The target was a flavodoxin-like domain-containing protein from Streptomycetaceae, and the sequence used may represent a single domain of it.

Target sequence: MTSKRVLVAYGTKHGATAGIASEIGRTLREDGLDAVVVPADDVDDVRGYDAVVLGGALYAGHWSGKAKRCAERNEHLLKHRPVYLFSSGPVDSSAERHDIAPVPAVAREMERLGAREHVTFGGSLTSRTPGFIARAMVRAGKGGDFRNPERIRTWAHHISAELAAPR

The binder was a helical miniprotein of 80 residues.

Starting binder sequence: SRRELARALAEKARILRAIIERYGDRVDSEEFDYLLDILEVLQLMASSAETDPKLFEAGAEQYPEALERYREYRRRKAQQ

Here is the predicted structure of the unmutated complex.
Amino acid sequence: MTSKRVLVAYGTKHGATAGIASEIGRTLREDGLDAVVVPADDVDDVRGYDAVVLGGALYAGHWSGKAKRCAERNEHLLKHRPVYLFSSGPVDSSAERHDIAPVPAVAREMERLGAREHVTFGGSLTSRTPGFIARAMVRAGKGGDFRNPERIRTWAHHISAELAAPR
Amino acid sequence: SRRELARALAEKARILRAIIERYGDRVDSEEFDYLLDILEVLQLMASSAETDPKLFEAGAEQYPEALERYREYRRRKAQQ
């Protein structure tokens, strides 16, 4: 009867991860959950949430320090509730690669937190995309749009279904 | 040579990654992200030096700014 309350926390250096987190939160709310989307730096603790989705922008094989710090601060509480992790960034140009293993640093976070799942979502690389790598890639003719909102929504619906599991 | 340059850049990147992995918990999240910016550009340059001259040149153009952003942050922090 009472909806589960879900924290969607995100760490980003350039803003792209915020859009992914917002889409997750919106989809969870459409499915009847009480989803709250918060920048990782603004998360004091995770008490009061039944589940947590935590994501970070990837660069150089690491999550943003904002996502990493949020996970470290809250580890003792996160280990005792459902946790779902995501990473964001331009992953590759292959449209047929849908399952990307977490980078080693994120895989360690999954183990530490007992996270249920991890997913990597693509971003876009245009002349307007901020960041040093984005600028370099666009100048070298490697820009593109690797976003897939339907993958984001499908994953969020999966989370909703898992959390709604019958008694 | 391009191969020697690639090796030198890869070695710089390896050292910076090791520093980040060992000491990253001792810097705030903003400094951590500036260091990752530098590491990303170094890795791009190292991996493209032999095989993709356009990408290498684009990365090399970005490297001084990545360093300067980190240095500016360090100066601001030192004055707090």

The site on the target comprised loop residues K13 and H14, a stretch from L58 to E72 running from a strand through a loop into a helix, and a helical face from F132 to A140, followed by K142. All structures and outcomes described here were computed, and none was measured. Each trial changed the best design so far, called the incumbent, and was compared with it.

## Trial 1: G59A+E61Q

In the binder's third helix, G59 grazed target A136 and E61 formed a salt bridge with target R139. The predicted affinity of the G59A+E61Q variant was about the same as that of the incumbent, which was retained. A59 still only brushed A136, Q61 hydrogen-bonded to R139, and binder L44 gained contact with target M137. A neutral partner for R139 thus appeared tolerable, at least in this combination.

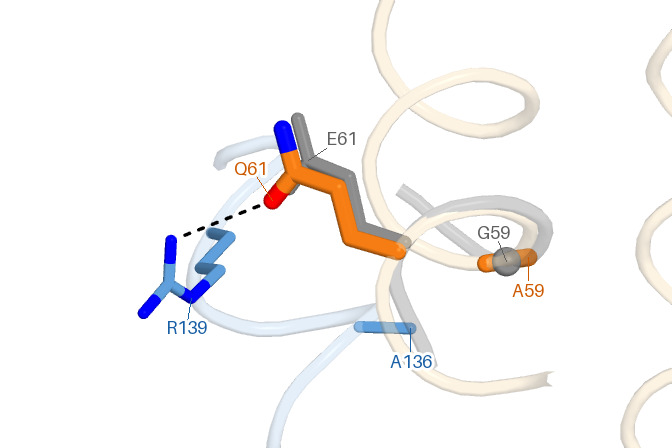
E61Q and G59A are shown with target A136 and R139, with old side chains in gray, new ones in orange and target residues in blue. The close-ups each come from a single predicted structure, whose polar contacts are dashed; the text goes by what most predictions agree on, which may be fewer bonds.

## Trial 2: E40I

Binder E40, in the second helix, lay against target Y59, A60 and I133. Benchmarked against the incumbent, the E40I variant ranked lower for predicted binding and was discarded. It could not be placed reliably on the target. Although these neighbors were largely nonpolar, a branched isoleucine may have fitted them less well than the flexible glutamate, and it could offer no side-chain hydrogen bonds.

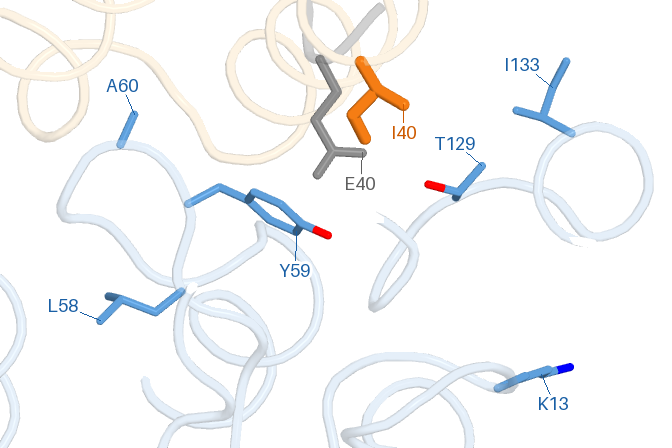
E40I is shown with target K13, L58, Y59, A60, T129 and I133.

## Trial 3: L55K

Binder L55, in the third helix, rested against target M137, A140 and K142. For the L55K variant, predicted affinity fell sharply, and the incumbent stood. No dependable binding arrangement emerged. Lysine probably suited this patch poorly because it replaced a compact nonpolar group with a long, charged one beside the target's own K142.

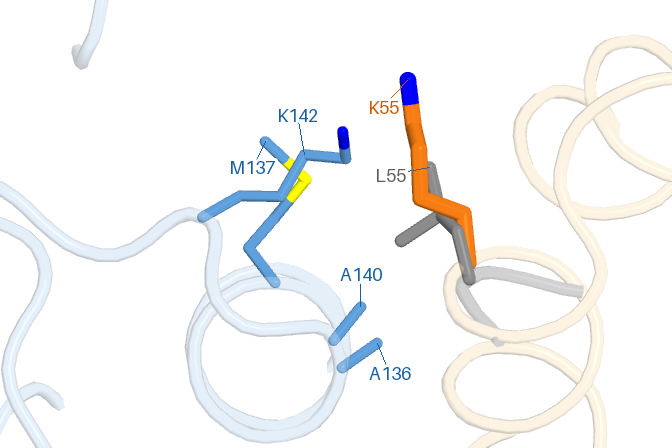
L55K is shown with target A136, M137, A140 and K142, with the variant superimposed on the earlier design's pose.

## Trial 4: E21A+E65G

Binder E21, in the first helix, made marginal contact with target H62, while binder E65, in the third, lay against target F132 and formed a salt bridge with target R135. The E21A+E65G variant was predicted to bind much more weakly than the incumbent and was dropped. Its position on the target was uncertain. Glycine removed the E65 side chain and may have destabilized the helix, but the loss of E21 could also have contributed.

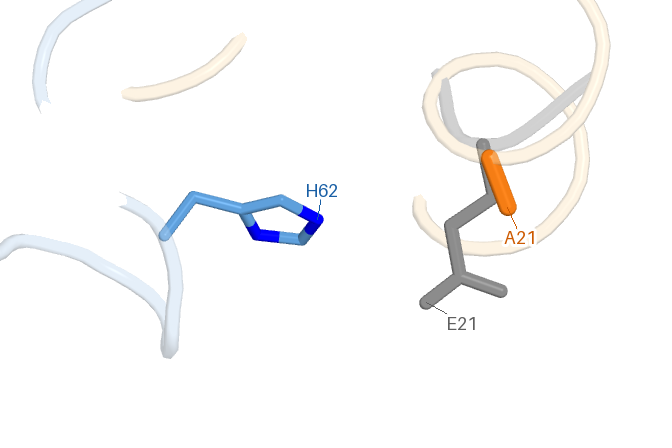
E21A is shown with target H62, with the variant superimposed on the earlier design's pose.

## Trial 5: Y34D

Binder Y34, in the second helix, had no persistent contact with the target. The Y34D variant ranked above the incumbent for predicted binding and replaced it. D34 formed a salt bridge with target K13, already a partner of binder D37, and this added charge pairing probably explained the gain. Binder E30 also paired with target K66, and binder Q62 met target A136. However, binder V41 left target F132, and binder R69 now lay near the like-charged K13.

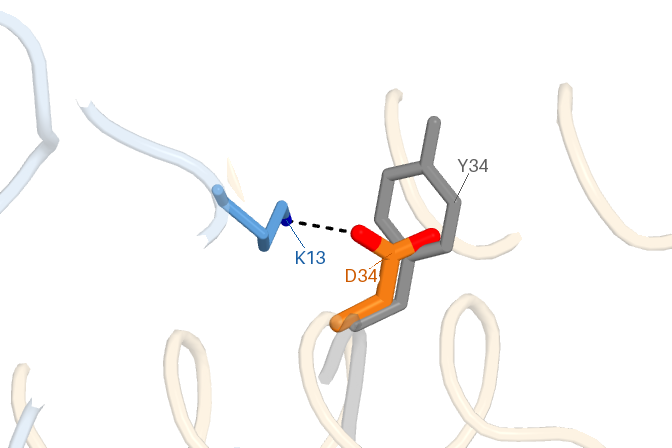
Y34D is shown with target K13.

## Trial 6: K12E+R69E

Binder K12, in the first helix, made no lasting target contact. Binder R69, in the third, lay against target F132 and close to target K13. For the K12E+R69E variant, predicted affinity dropped steeply, so neither change was kept. The complex could not be modelled with confidence. The contacts did not explain this result, since an acid near K13 should have relieved repulsion. K12E may have disturbed the binder itself, but it was not tested alone.

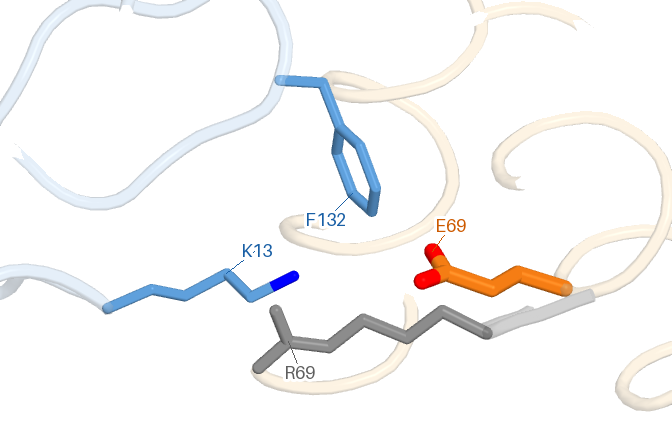
R69E is shown with target K13 and F132, with the variant superimposed on the earlier design's pose.

## Trial 7: G24E+R69E

Binder G24, in the first helix, formed a backbone hydrogen bond to target R69, while the binder's own R69 still sat by target F132 and K13. The predicted affinity of the G24E+R69E variant was far higher, and it became the incumbent.

E24 kept the backbone bond and lay along target K68, forming a salt bridge with it. E69 preserved the F132 contact and turned the repulsion with K13 into a salt bridge. Binder E21 gained a hydrogen bond to target H62, although binder E30 lost its pairing with target K66. Both new acids plausibly helped by complementing target lysines, but their shares could not be separated. The result also cast suspicion on K12E in the preceding trial.

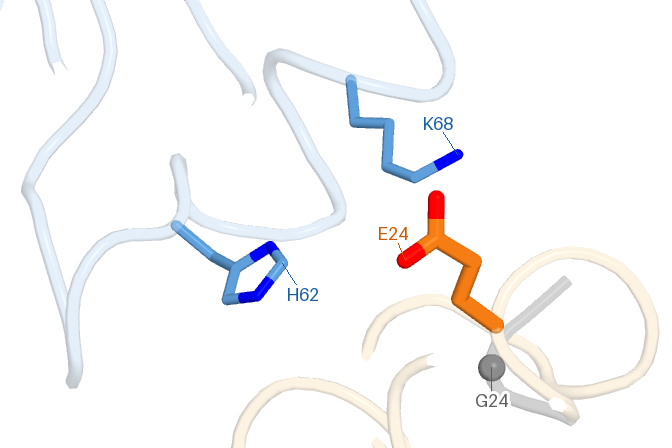
G24E is shown with target H62 and K68.

## Trial 8: D25Q

Binder D25, in the first helix, formed a salt bridge with target K68 but lay near the like-charged target E72. Against the incumbent, the D25Q variant ranked about equally for predicted binding and was not adopted. Q25 hydrogen-bonded to E72, and binder E40 lost contact with target A60. Giving up an attraction while removing a repulsion may have left little net effect.

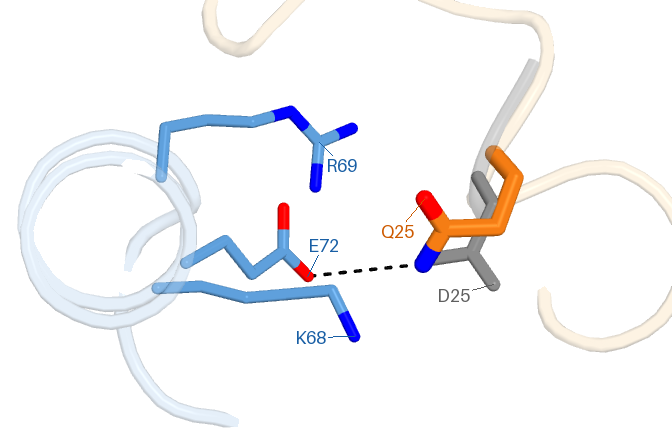
D25Q is shown with target K68, R69 and E72.

## Trial 9: F32R

Binder F32, in the second helix, nestled against target H62, G65 and K68. For the F32R variant, predicted affinity fell far below that of the incumbent, which remained in place. R32 hydrogen-bonded to the backbone of target W63 instead, and the backbone bonds from binder E24 and V27 to target R69 disappeared. The flat aromatic ring had probably seated this part of the binder in a way that a flexible, charged chain could not.

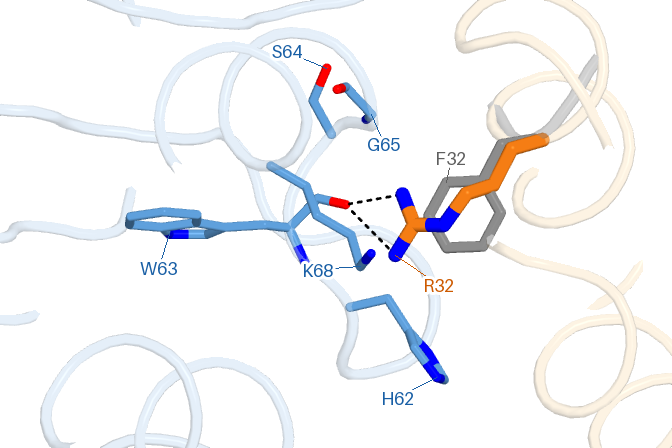
F32R is shown with target H62, W63, S64, G65 and K68.

## Trial 10: E24A+L55K

Binder E24 engaged target K68 and R69, and binder L55 covered target M137, A140 and K142. The E24A+L55K variant was expected to bind far more weakly than the incumbent and was set aside. The binder adopted a different pose, in which A24 only skimmed target A60 and H62, and K55 approached the positively charged target R147. Because L55K alone had been very damaging earlier, it may have sufficed here, leaving the cost of E24A unknown.

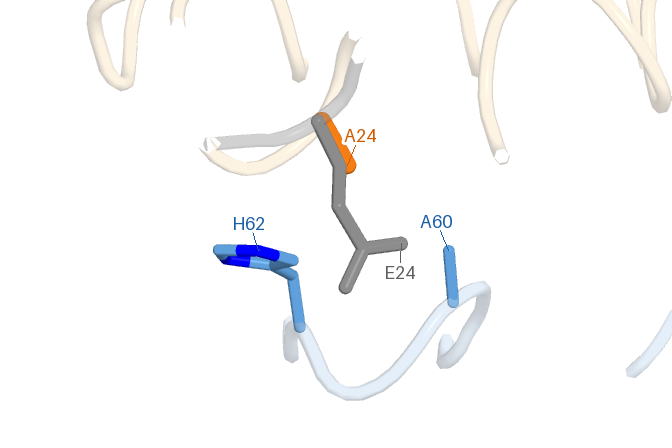
E24A is shown with target A60 and H62, with the earlier binder superimposed on the variant's pose.

## Trial 11: R17Y

Binder R17, in the first helix, hydrogen-bonded to the backbone of target A60. The R17Y variant ranked well below the incumbent for predicted binding and was not kept. The pose shifted, with Y17 against target A57 and Y59, and binder L39 also meeting Y59. Binder E21 lost its interactions with target H62, and binder E24 no longer lay along target K68. Arginine's reach to the backbone had probably helped to align the first helix, and the new nonpolar contacts did not appear to compensate.

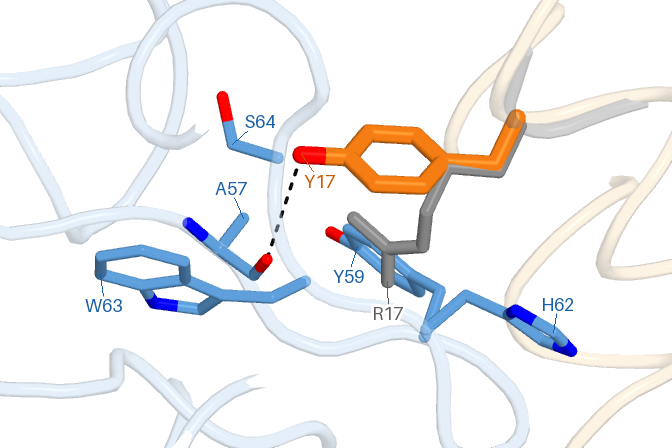
R17Y is shown with target A57, Y59, H62, W63 and S64, with the earlier binder superimposed on the variant's pose.

## Trial 12: L55F

Binder L55 occupied the patch formed by target M137, A140 and K142. For the L55F variant, predicted affinity declined steeply, and the incumbent was unchanged. No trustworthy pose was obtained. Since both lysine and phenylalanine fared badly, the patch seemed to require leucine's size and shape as well as its nonpolar character.

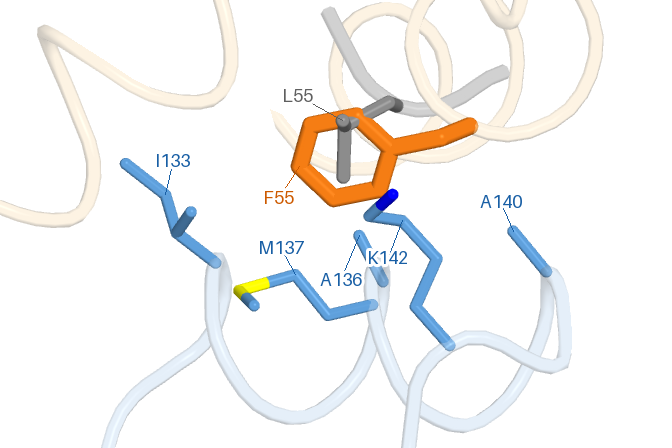
L55F is shown with target I133, A136, M137, A140 and K142.

## Trial 13: F32M

The ring of binder F32 sat among target H62, G65 and K68. The predicted affinity of the F32M variant was much lower than that of the incumbent, and the change was discarded. M32 held no stable contact with the target. Binder D33 gained a salt bridge with target K66, but binder E21 lost target H62 and binder E24 lost its salt bridge with K68. Together with F32R, this suggested that the rigid ring mattered and that a flexible side chain, even a nonpolar one, was a poor substitute.

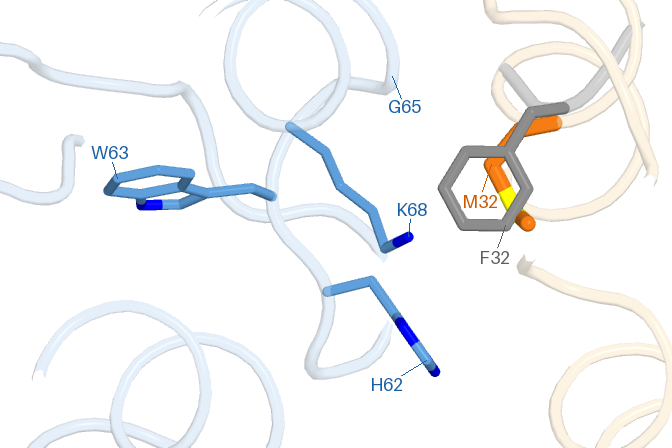
F32M is shown with target H62, W63, G65 and K68.

## Trial 14: A66L

Binder A66, in the third helix, lay against target F132. Benchmarked against the incumbent, the A66L variant ranked far lower for predicted binding and was dropped. L66 still touched F132, but contacts rearranged elsewhere. Binder E30 gained target K66 and binder D33 moved from target K13 to Y59, while binder F32 lost target H62 and binder E24 lost its close fit along target K68. The larger side chain may have crowded F132 and nudged the binder out of alignment.

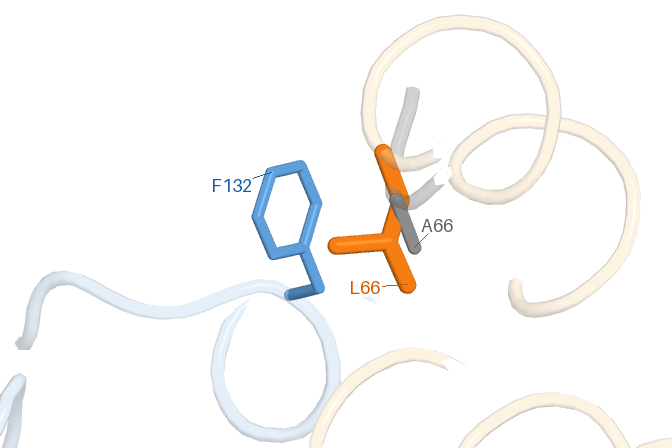
A66L is shown with target F132.

## Trial 15: E69N

Binder E69 formed a salt bridge with target K13 and lay against target F132. For the E69N variant, predicted affinity fell, and the incumbent was retained. N69 kept the F132 contact but not the salt bridge, and binder D37 no longer rested against K13. New contacts from binder E30 to target K66 and from binder D33 to target Y59 apparently did not offset this. The single change supported a role for negative charge at binder position 69.

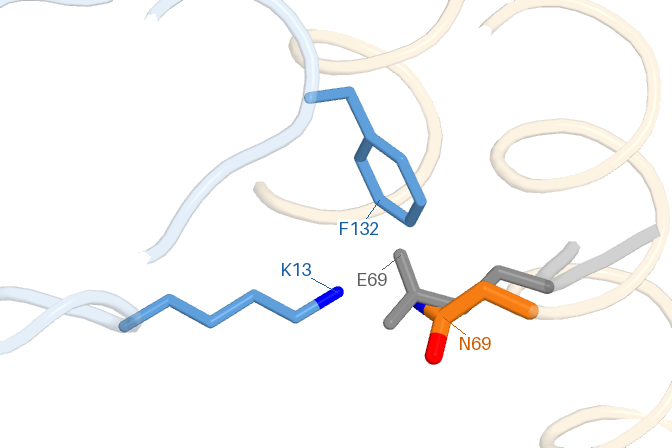
E69N is shown with target K13 and F132.

## The final design and the target's preferences

The best design was that of trial 7, carrying G24E+Y34D+R69E. It ranked far above the starting design for predicted binding, and its interface was modelled with confidence.

Final binder sequence: SRRELARALAEKARILRAIIERYEDRVDSEEFDDLLDILEVLQLMASSAETDPKLFEAGAEQYPEALEEYREYRRRKAQQ

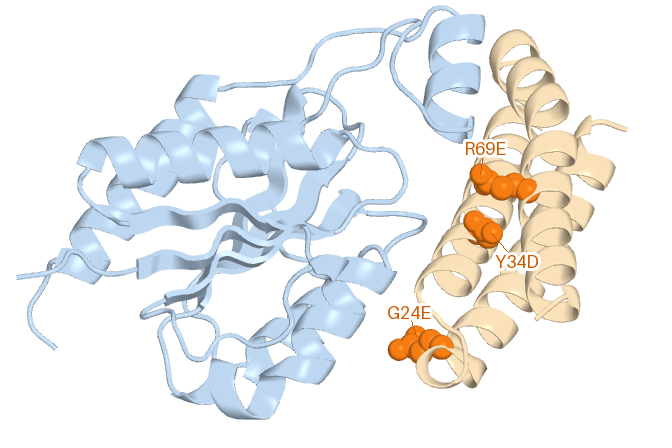
The whole final complex is shown with the target in pale blue, the binder in pale orange and the side chains that differ from the start as orange spheres.

The predictions favored acidic side chains facing the target's lysines. Binder D34, D37 and E69 surrounded target K13, and binder E24 paired with target K68, although the contribution of E24 was never isolated. Charge appeared less important at binder positions 25 and 61, where glutamine was tolerated, in the latter case alongside G59A.

Elsewhere, the predictions favored a close fit: an aromatic ring at binder position 32 against target H62, G65 and K68, leucine at 55 against target M137, A140 and K142, and a small residue at 66 beside target F132. They also favored arginine at binder position 17 and glutamate at 40, both hydrogen-bonded to the backbone of target A60 in the final model. They disfavored flexible replacements for binder F32, a positive charge or an aromatic ring at 55, extra bulk at 66, tyrosine at 17, isoleucine at 40 and loss of the acid at 69.